# Fitting a nanobody to bacterial acyl carrier protein

The nanobody covers a helical face of bacterial acyl carrier protein where exposed hydrophobic side chains lie among acidic ones, and it reaches into the loops alongside. Every structure and binding effect described here is predicted by computation, and none has been measured at the bench.

Target sequence: MTRDDIMEKVVEVLEDALGADPEDIVPAASLTADLDAESIDFLDIVFKLEQTFGFKVGQGELFPENMTDNEEWVQGDDITEAGMAMLQEKLPHVDLTPVIESKKVSKLAGIVTVDSIVNFVERKLDAAG

Starting nanobody: QVQLQESGGGSVQAGGSLKLSCAASGRTSSITAMGWFRQAPGQDREFVATIGRSGRPRYADSVKGRFTISRDNAKNTGYLQMNSLKPEDTAVYYCAAIVDYNGGGFLFTDYWGQGTQVTVSS

Numbering is sequential along each chain and follows no antibody scheme. At the start, binder A33, T50 and I98 surround target I40, while framework residues F37 and W112 cover target L43 and F47. Binder D44 and R58 form salt bridges with target K56 and D41, respectively. In the binder's CDR3 loop, F106 and F108 both meet target F42.

## 1. G52H and I98F

With G52H in CDR2 and I98F in CDR3, the candidate ranks far worse than the start. Binder G52 only grazes target E38, whereas I98 rests against target I40 and L43. The mutant has no reliable docked structure, so its contacts cannot be read. Both mutations add bulk, which suggests crowding, but either could be responsible.

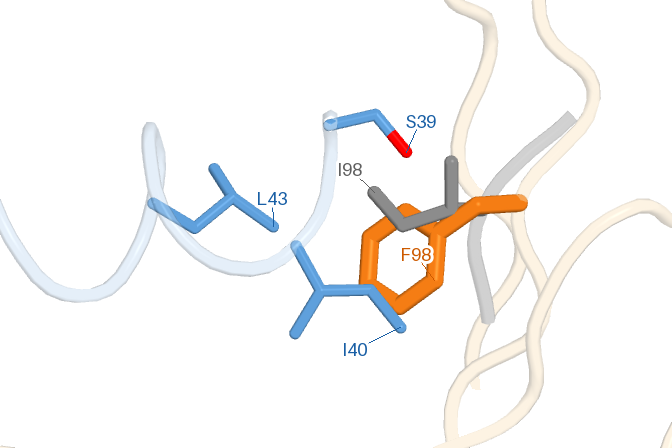
The I98F site with target S39, I40 and L43, showing the old side chain in gray, the new one in orange and target residues in blue. Only one of the repeated predictions is pictured each time, with dashes for its possible hydrogen bonds; the text counts only contacts that most of the models share.

## 2. F106W and F108Q

Predicted affinity falls steeply when CDR3 takes F106W and F108Q. Binder F106 occupies a hydrophobic cluster that includes target F42, F63, P64 and L108, and binder F108 lies across target S39, F42 and L43. The mutant cannot be placed with confidence. Tryptophan may be too large for the cluster, and polar glutamine may cover the helix poorly.

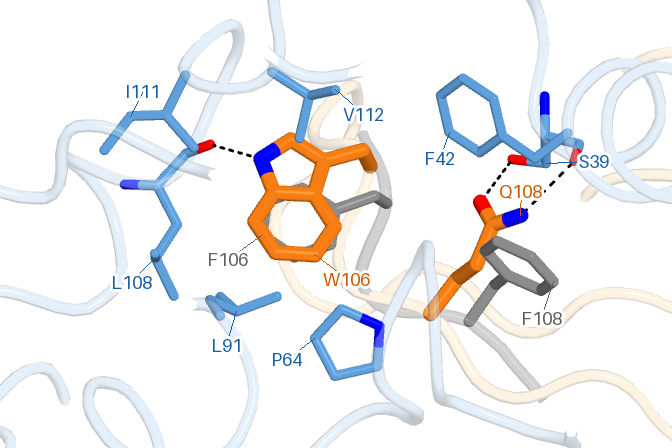
F106W and F108Q among target residues including S39, F42, P64 and L108.

## 3. G52S

On its own, G52S is predicted to diminish binding. Serine at this CDR2 position brushes target E38 as lightly as glycine does, so the contacts do not explain the loss. The loop may depend on glycine's small size or backbone freedom. The starting sequence remains the working design.

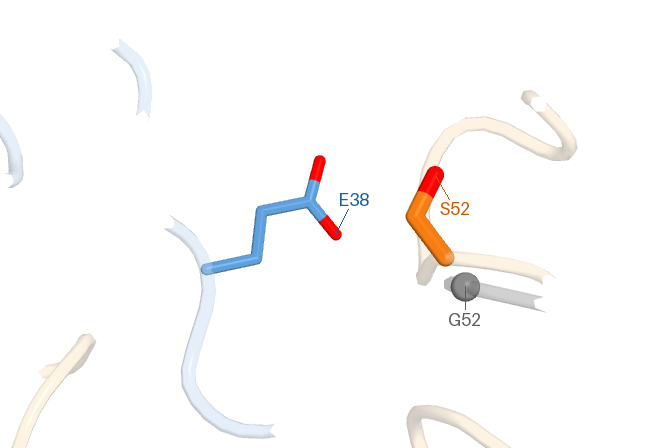
G52S beside target E38.

## 4. I98T, L107V and D110S

The CDR3 mutations I98T, L107V and D110S together improve the modelled interface. Binder T98 keeps isoleucine's contact with target I40, gives up L43 and hydrogen-bonds to S39. Binder V107 still touches target L108. Binder S110 stays against target L43 and adds a hydrogen bond to E65, plausibly an easier neighbor for a hydroxyl than for another carboxylate.

Elsewhere, binder Y101 leaves target N66 for T68 and V105 and hydrogen-bonds to D77, while binder G105 loses its backbone bond to target S39. No single mutation can take the credit, and all three enter the working design.

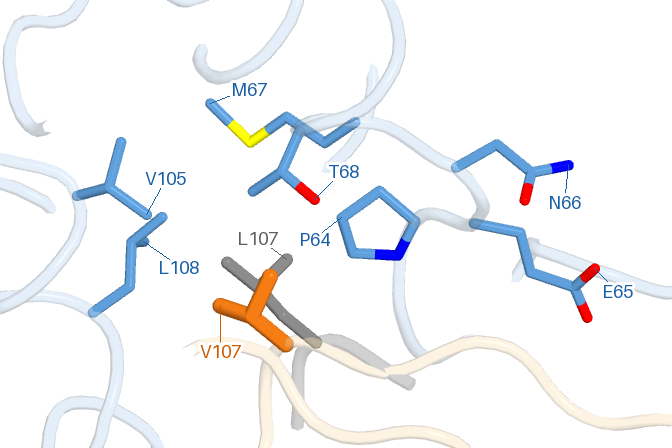
L107V with target L108, V105 and the stretch from P64 to T68.

## 5. A33D, G105D and F108W

This candidate combines A33D in CDR1 with G105D and F108W in CDR3, and it ranks worse than the working design. Binder D33 retains alanine's contact with target I40 and adds hydrogen bonds at S39 and I40, but brings a negative charge close to E38. Binder D105 bonds to target T32 and the backbone of G110 and I111, where glycine made little contact. Binder W108 loses phenylalanine's hold on target L43.

The bonds from binder R53 to target E38 and from binder D100 to target S39 also disappear. Repulsion and lost contacts may outweigh the new hydrogen bonds.

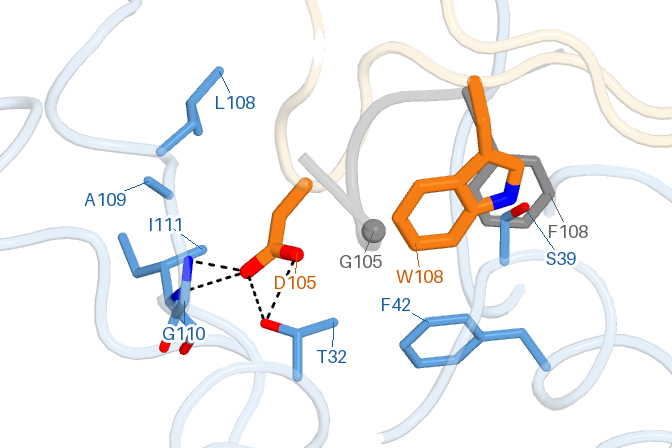
F108W and G105D near target T32, S39, F42 and the stretch from L108 to I111.

## 6. A96L

A96L, at the base of CDR3, is predicted to destabilize the complex. Leucine presses against target I40 and L43, which alanine hardly reaches, and binder F37 gains contact with I40. However, binder S110 and W112 come away from target L43, and binder R53 loses its bond to target E38. The larger side chain seems to displace neighbors that already cover this patch.

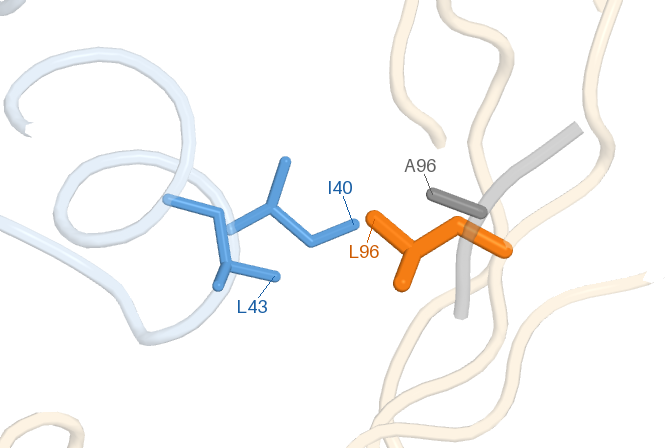
A96L next to target I40 and L43.

## 7. T109P

The modelled interface deteriorates severely with T109P. Binder T109 lies against target N66, and with proline there no trustworthy binding arrangement emerges. Proline restricts the backbone and removes its amide hydrogen, so it may disrupt the CDR3 shape that positions the neighboring F108 and S110.

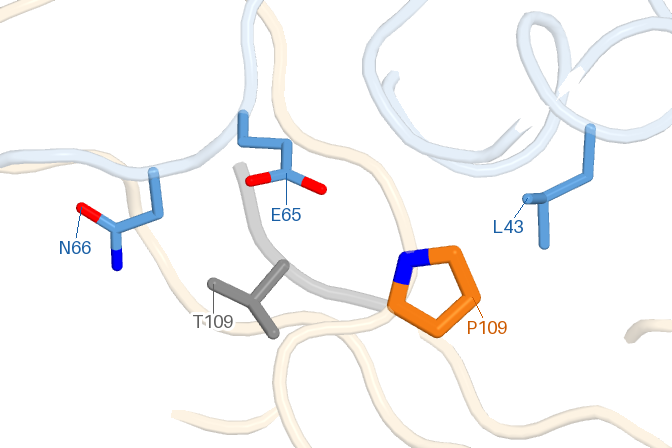
T109P with target L43, E65 and N66.

## 8. F108I and S110R

Pairing F108I with S110R gives a candidate that ranks much worse. Binder I108 holds only target F63, abandoning the ring's contacts with S39, F42 and L43. Binder R110 still touches target L43 but loses serine's hydrogen bond to E65, and forms no salt bridge in its place. Both losses could contribute, and the working design is still candidate 4.

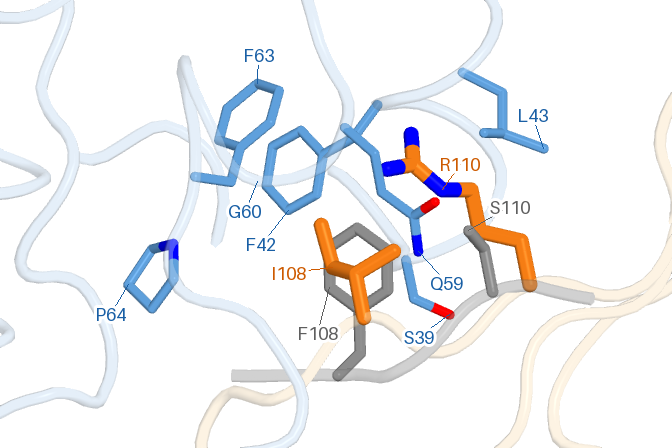
F108I and S110R facing target residues including S39, F42, L43 and F63.

## 9. F106G

Predicted affinity rises with F106G. Removing the binder's ring sacrifices extensive packing against target F42, F63, P64, L108, I111 and V112, and glycine merely skims the surface. In exchange, binder G105 forms a backbone-to-backbone hydrogen bond with target G110, and binder Y111 bonds to target D69. A close approach of like charges, binder D61 with target D16, gives way to another, binder D44 with target E50.

A smaller, more flexible residue probably lets CDR3 settle better as a whole, which would also fit the result with tryptophan in candidate 2. F106G is carried forward.

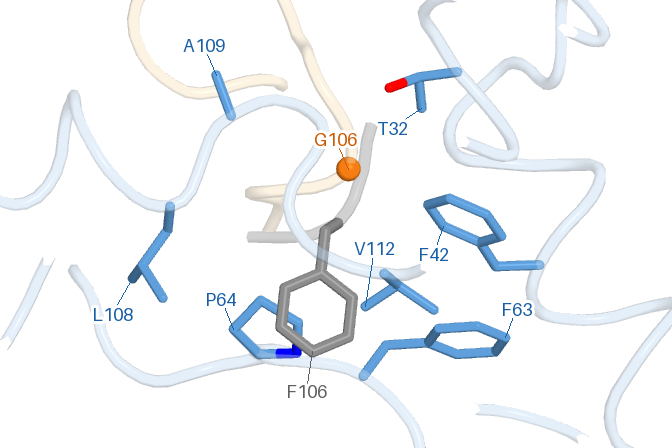
F106G amid target residues including T32, F42, F63, P64 and L108.

## 10. R53L, G105D and T109A

R53L in CDR2, together with G105D and T109A in CDR3, is predicted to diminish binding. Binder L53 has no lasting contact, whereas R53 bonded through its backbone to target E38. Binder D105 preserves the backbone bond to target G110 and touches A109. On the binder, alanine at 109 keeps target N66 but no longer reaches D69.

Binder T98 also loses its bond to target S39, and binder F108 leaves target L43. The losses are scattered, and their individual costs cannot be separated.

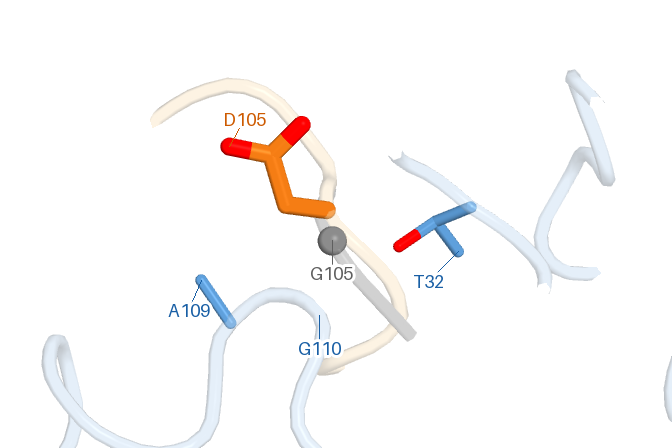
G105D alongside target T32, A109 and G110.

## 11. N102R and T109N

N102R and T109N, both in CDR3, are predicted to boost binding. Binder N102 had no stable partner, but the longer, positively charged arginine makes a salt bridge with target D77. Where threonine simply leaned on target N66 and D69, binder N109 hydrogen-bonds to T68, D69 and the backbone of N66. Its amide can both donate and accept hydrogen bonds, which suits this polar loop.

Binder S110 gains a bond to target N66 as well. Either mutation may drive the gain, and both join the working design.

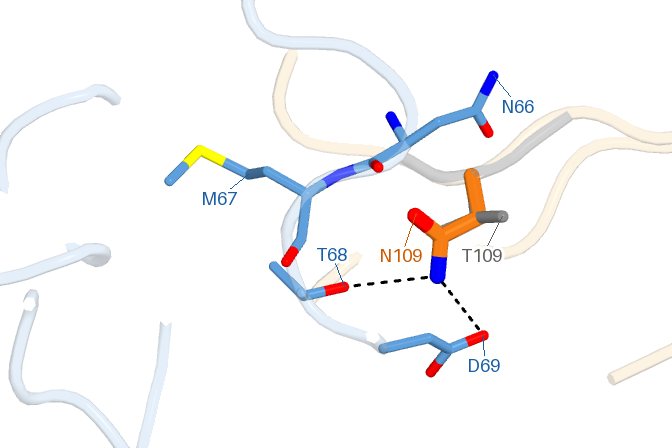
T109N against target N66, M67, T68 and D69.

## 12. Y111R

With Y111R near the end of CDR3, predicted affinity falls. Arginine replaces tyrosine's hydrogen bond to target D69 with a salt bridge and also bonds to target N66. Farther along the loop, however, binder G105 loses its backbone pairing with target G110. That loss, or the cost of stripping water from a charged group, may exceed the local gain.

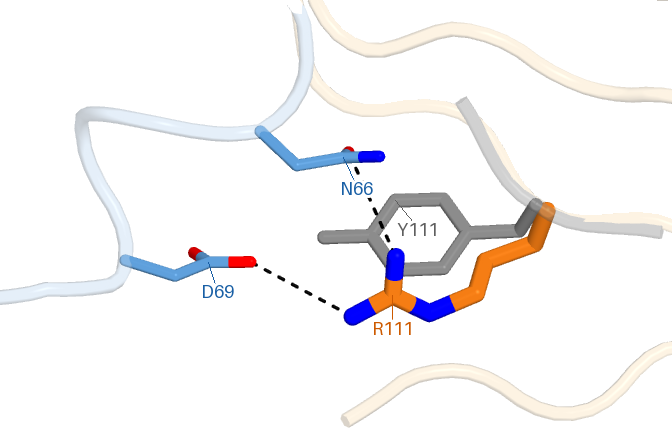
Y111R near target N66 and D69.

## 13. T98V and G105P

The candidate carrying T98V and G105P ranks about level with the working design. Binder V98 keeps target I40 but has no hydroxyl for S39. Binder P105 trades the backbone bond to target G110 for packing against T32 and E38.

Binder G106 now bonds to target S39, and binder Y101 and V107 pick up target S106 and A109, respectively. Against this, binder R53 loses its bond to target E38 and binder R102 its salt bridge to target D77. Gains and losses appear to cancel, and neither mutation is kept.

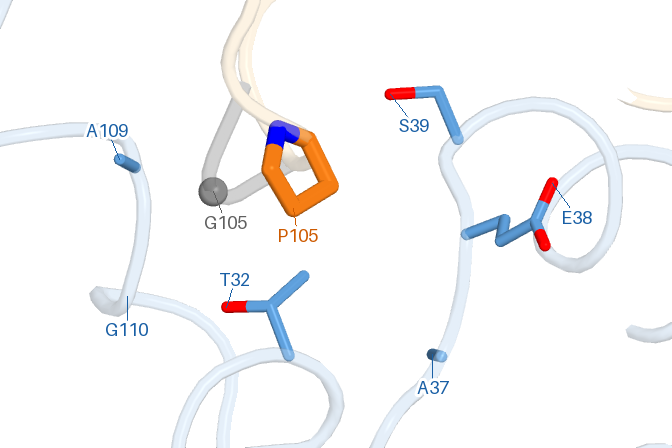
G105P with target residues including T32, E38, S39 and G110.

## 14. T98S

The modelled interface deteriorates with T98S. Serine retains the hydrogen bond to target S39 but loses threonine's packing against S39 and I40, and binder R53 lets go of target E38. Threonine differs from serine only by a methyl group, so this small nonpolar contact seems to matter. The working design keeps T98.

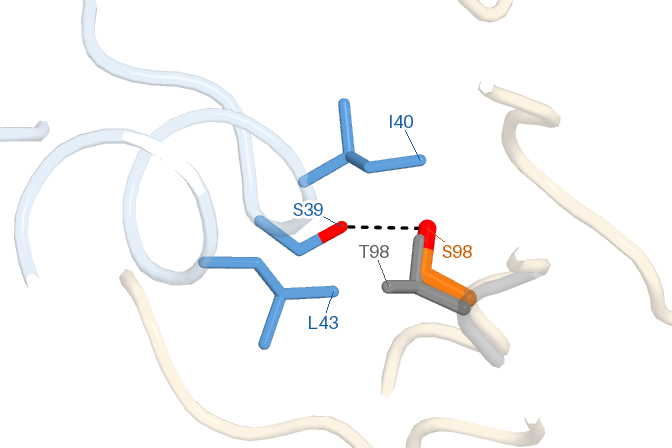
T98S beside target S39, I40 and L43.

## 15. G35W and G105R

G35W in CDR1 and G105R in CDR3 are predicted to destabilize the complex greatly. Binder G35 scarcely meets target I40. Tryptophan there reaches target L43, but binder F37 loses target L43 and D44, and binder F47 also parts from target D44. Binder R105 gains a salt bridge to target D36 while forfeiting the backbone bond to target G110. Tryptophan may wedge the framework off the helix, though its effect is not isolated.

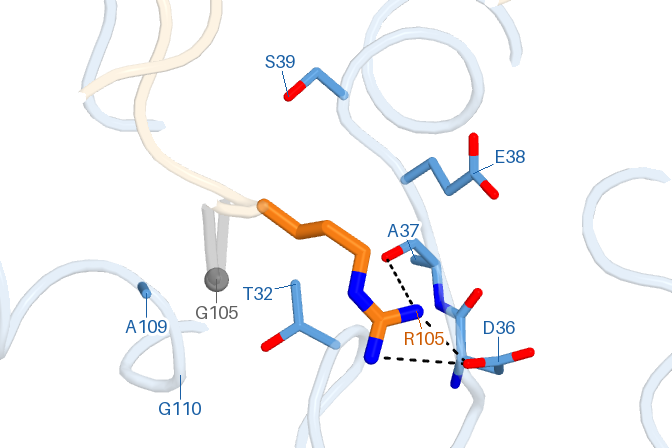
G105R among target residues including D36, E38 and G110.

## The resulting design

The best design overall is candidate 11, which carries I98T, N102R, F106G, L107V, T109N and D110S, all in CDR3. It ranks far better than the start, and its interface is predicted with confidence.

Final nanobody: QVQLQESGGGSVQAGGSLKLSCAASGRTSSITAMGWFRQAPGQDREFVATIGRSGRPRYADSVKGRFTISRDNAKNTGYLQMNSLKPEDTAVYYCAATVDYRGGGGVFNSYWGQGTQVTVSS

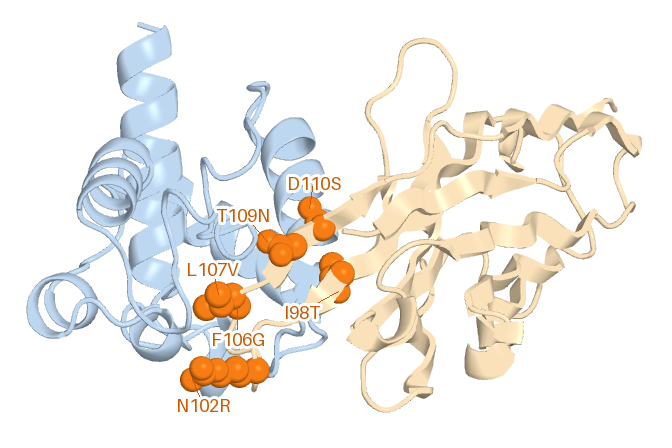
The whole final complex, with the target in pale blue, the binder in pale orange and the side chains that differ from the start as orange spheres.

## What this target wants from a binder

The predictions favor aromatic cover over the target helix at F42, L43 and F47, supplied by binder F37, F108 and W112. Every candidate that replaces F108 ranks lower, though always alongside other mutations. Around target I40, compact binder residues are preferred: A33, G35, A96 and a small branched side chain at 98, where threonine offers both packing and a hydrogen bond to target S39.

At the polar rim, the models favor binder R58 opposite target D41 and D44, and binder R102 opposite target D77. Neutral hydrogen-bonding residues, binder N109, S110 and Y111, suit the target loop from E65 to D69. Glycine is favored at binder 52 and 106, and the best design pairs the backbone of binder G105 with target G110.

The predictions argue against added bulk over the helix, proline at binder 109 and, more tentatively, an acid close to target E38. A new salt bridge or hydrophobic contact is unlikely to raise predicted affinity if it unseats the contacts already in place.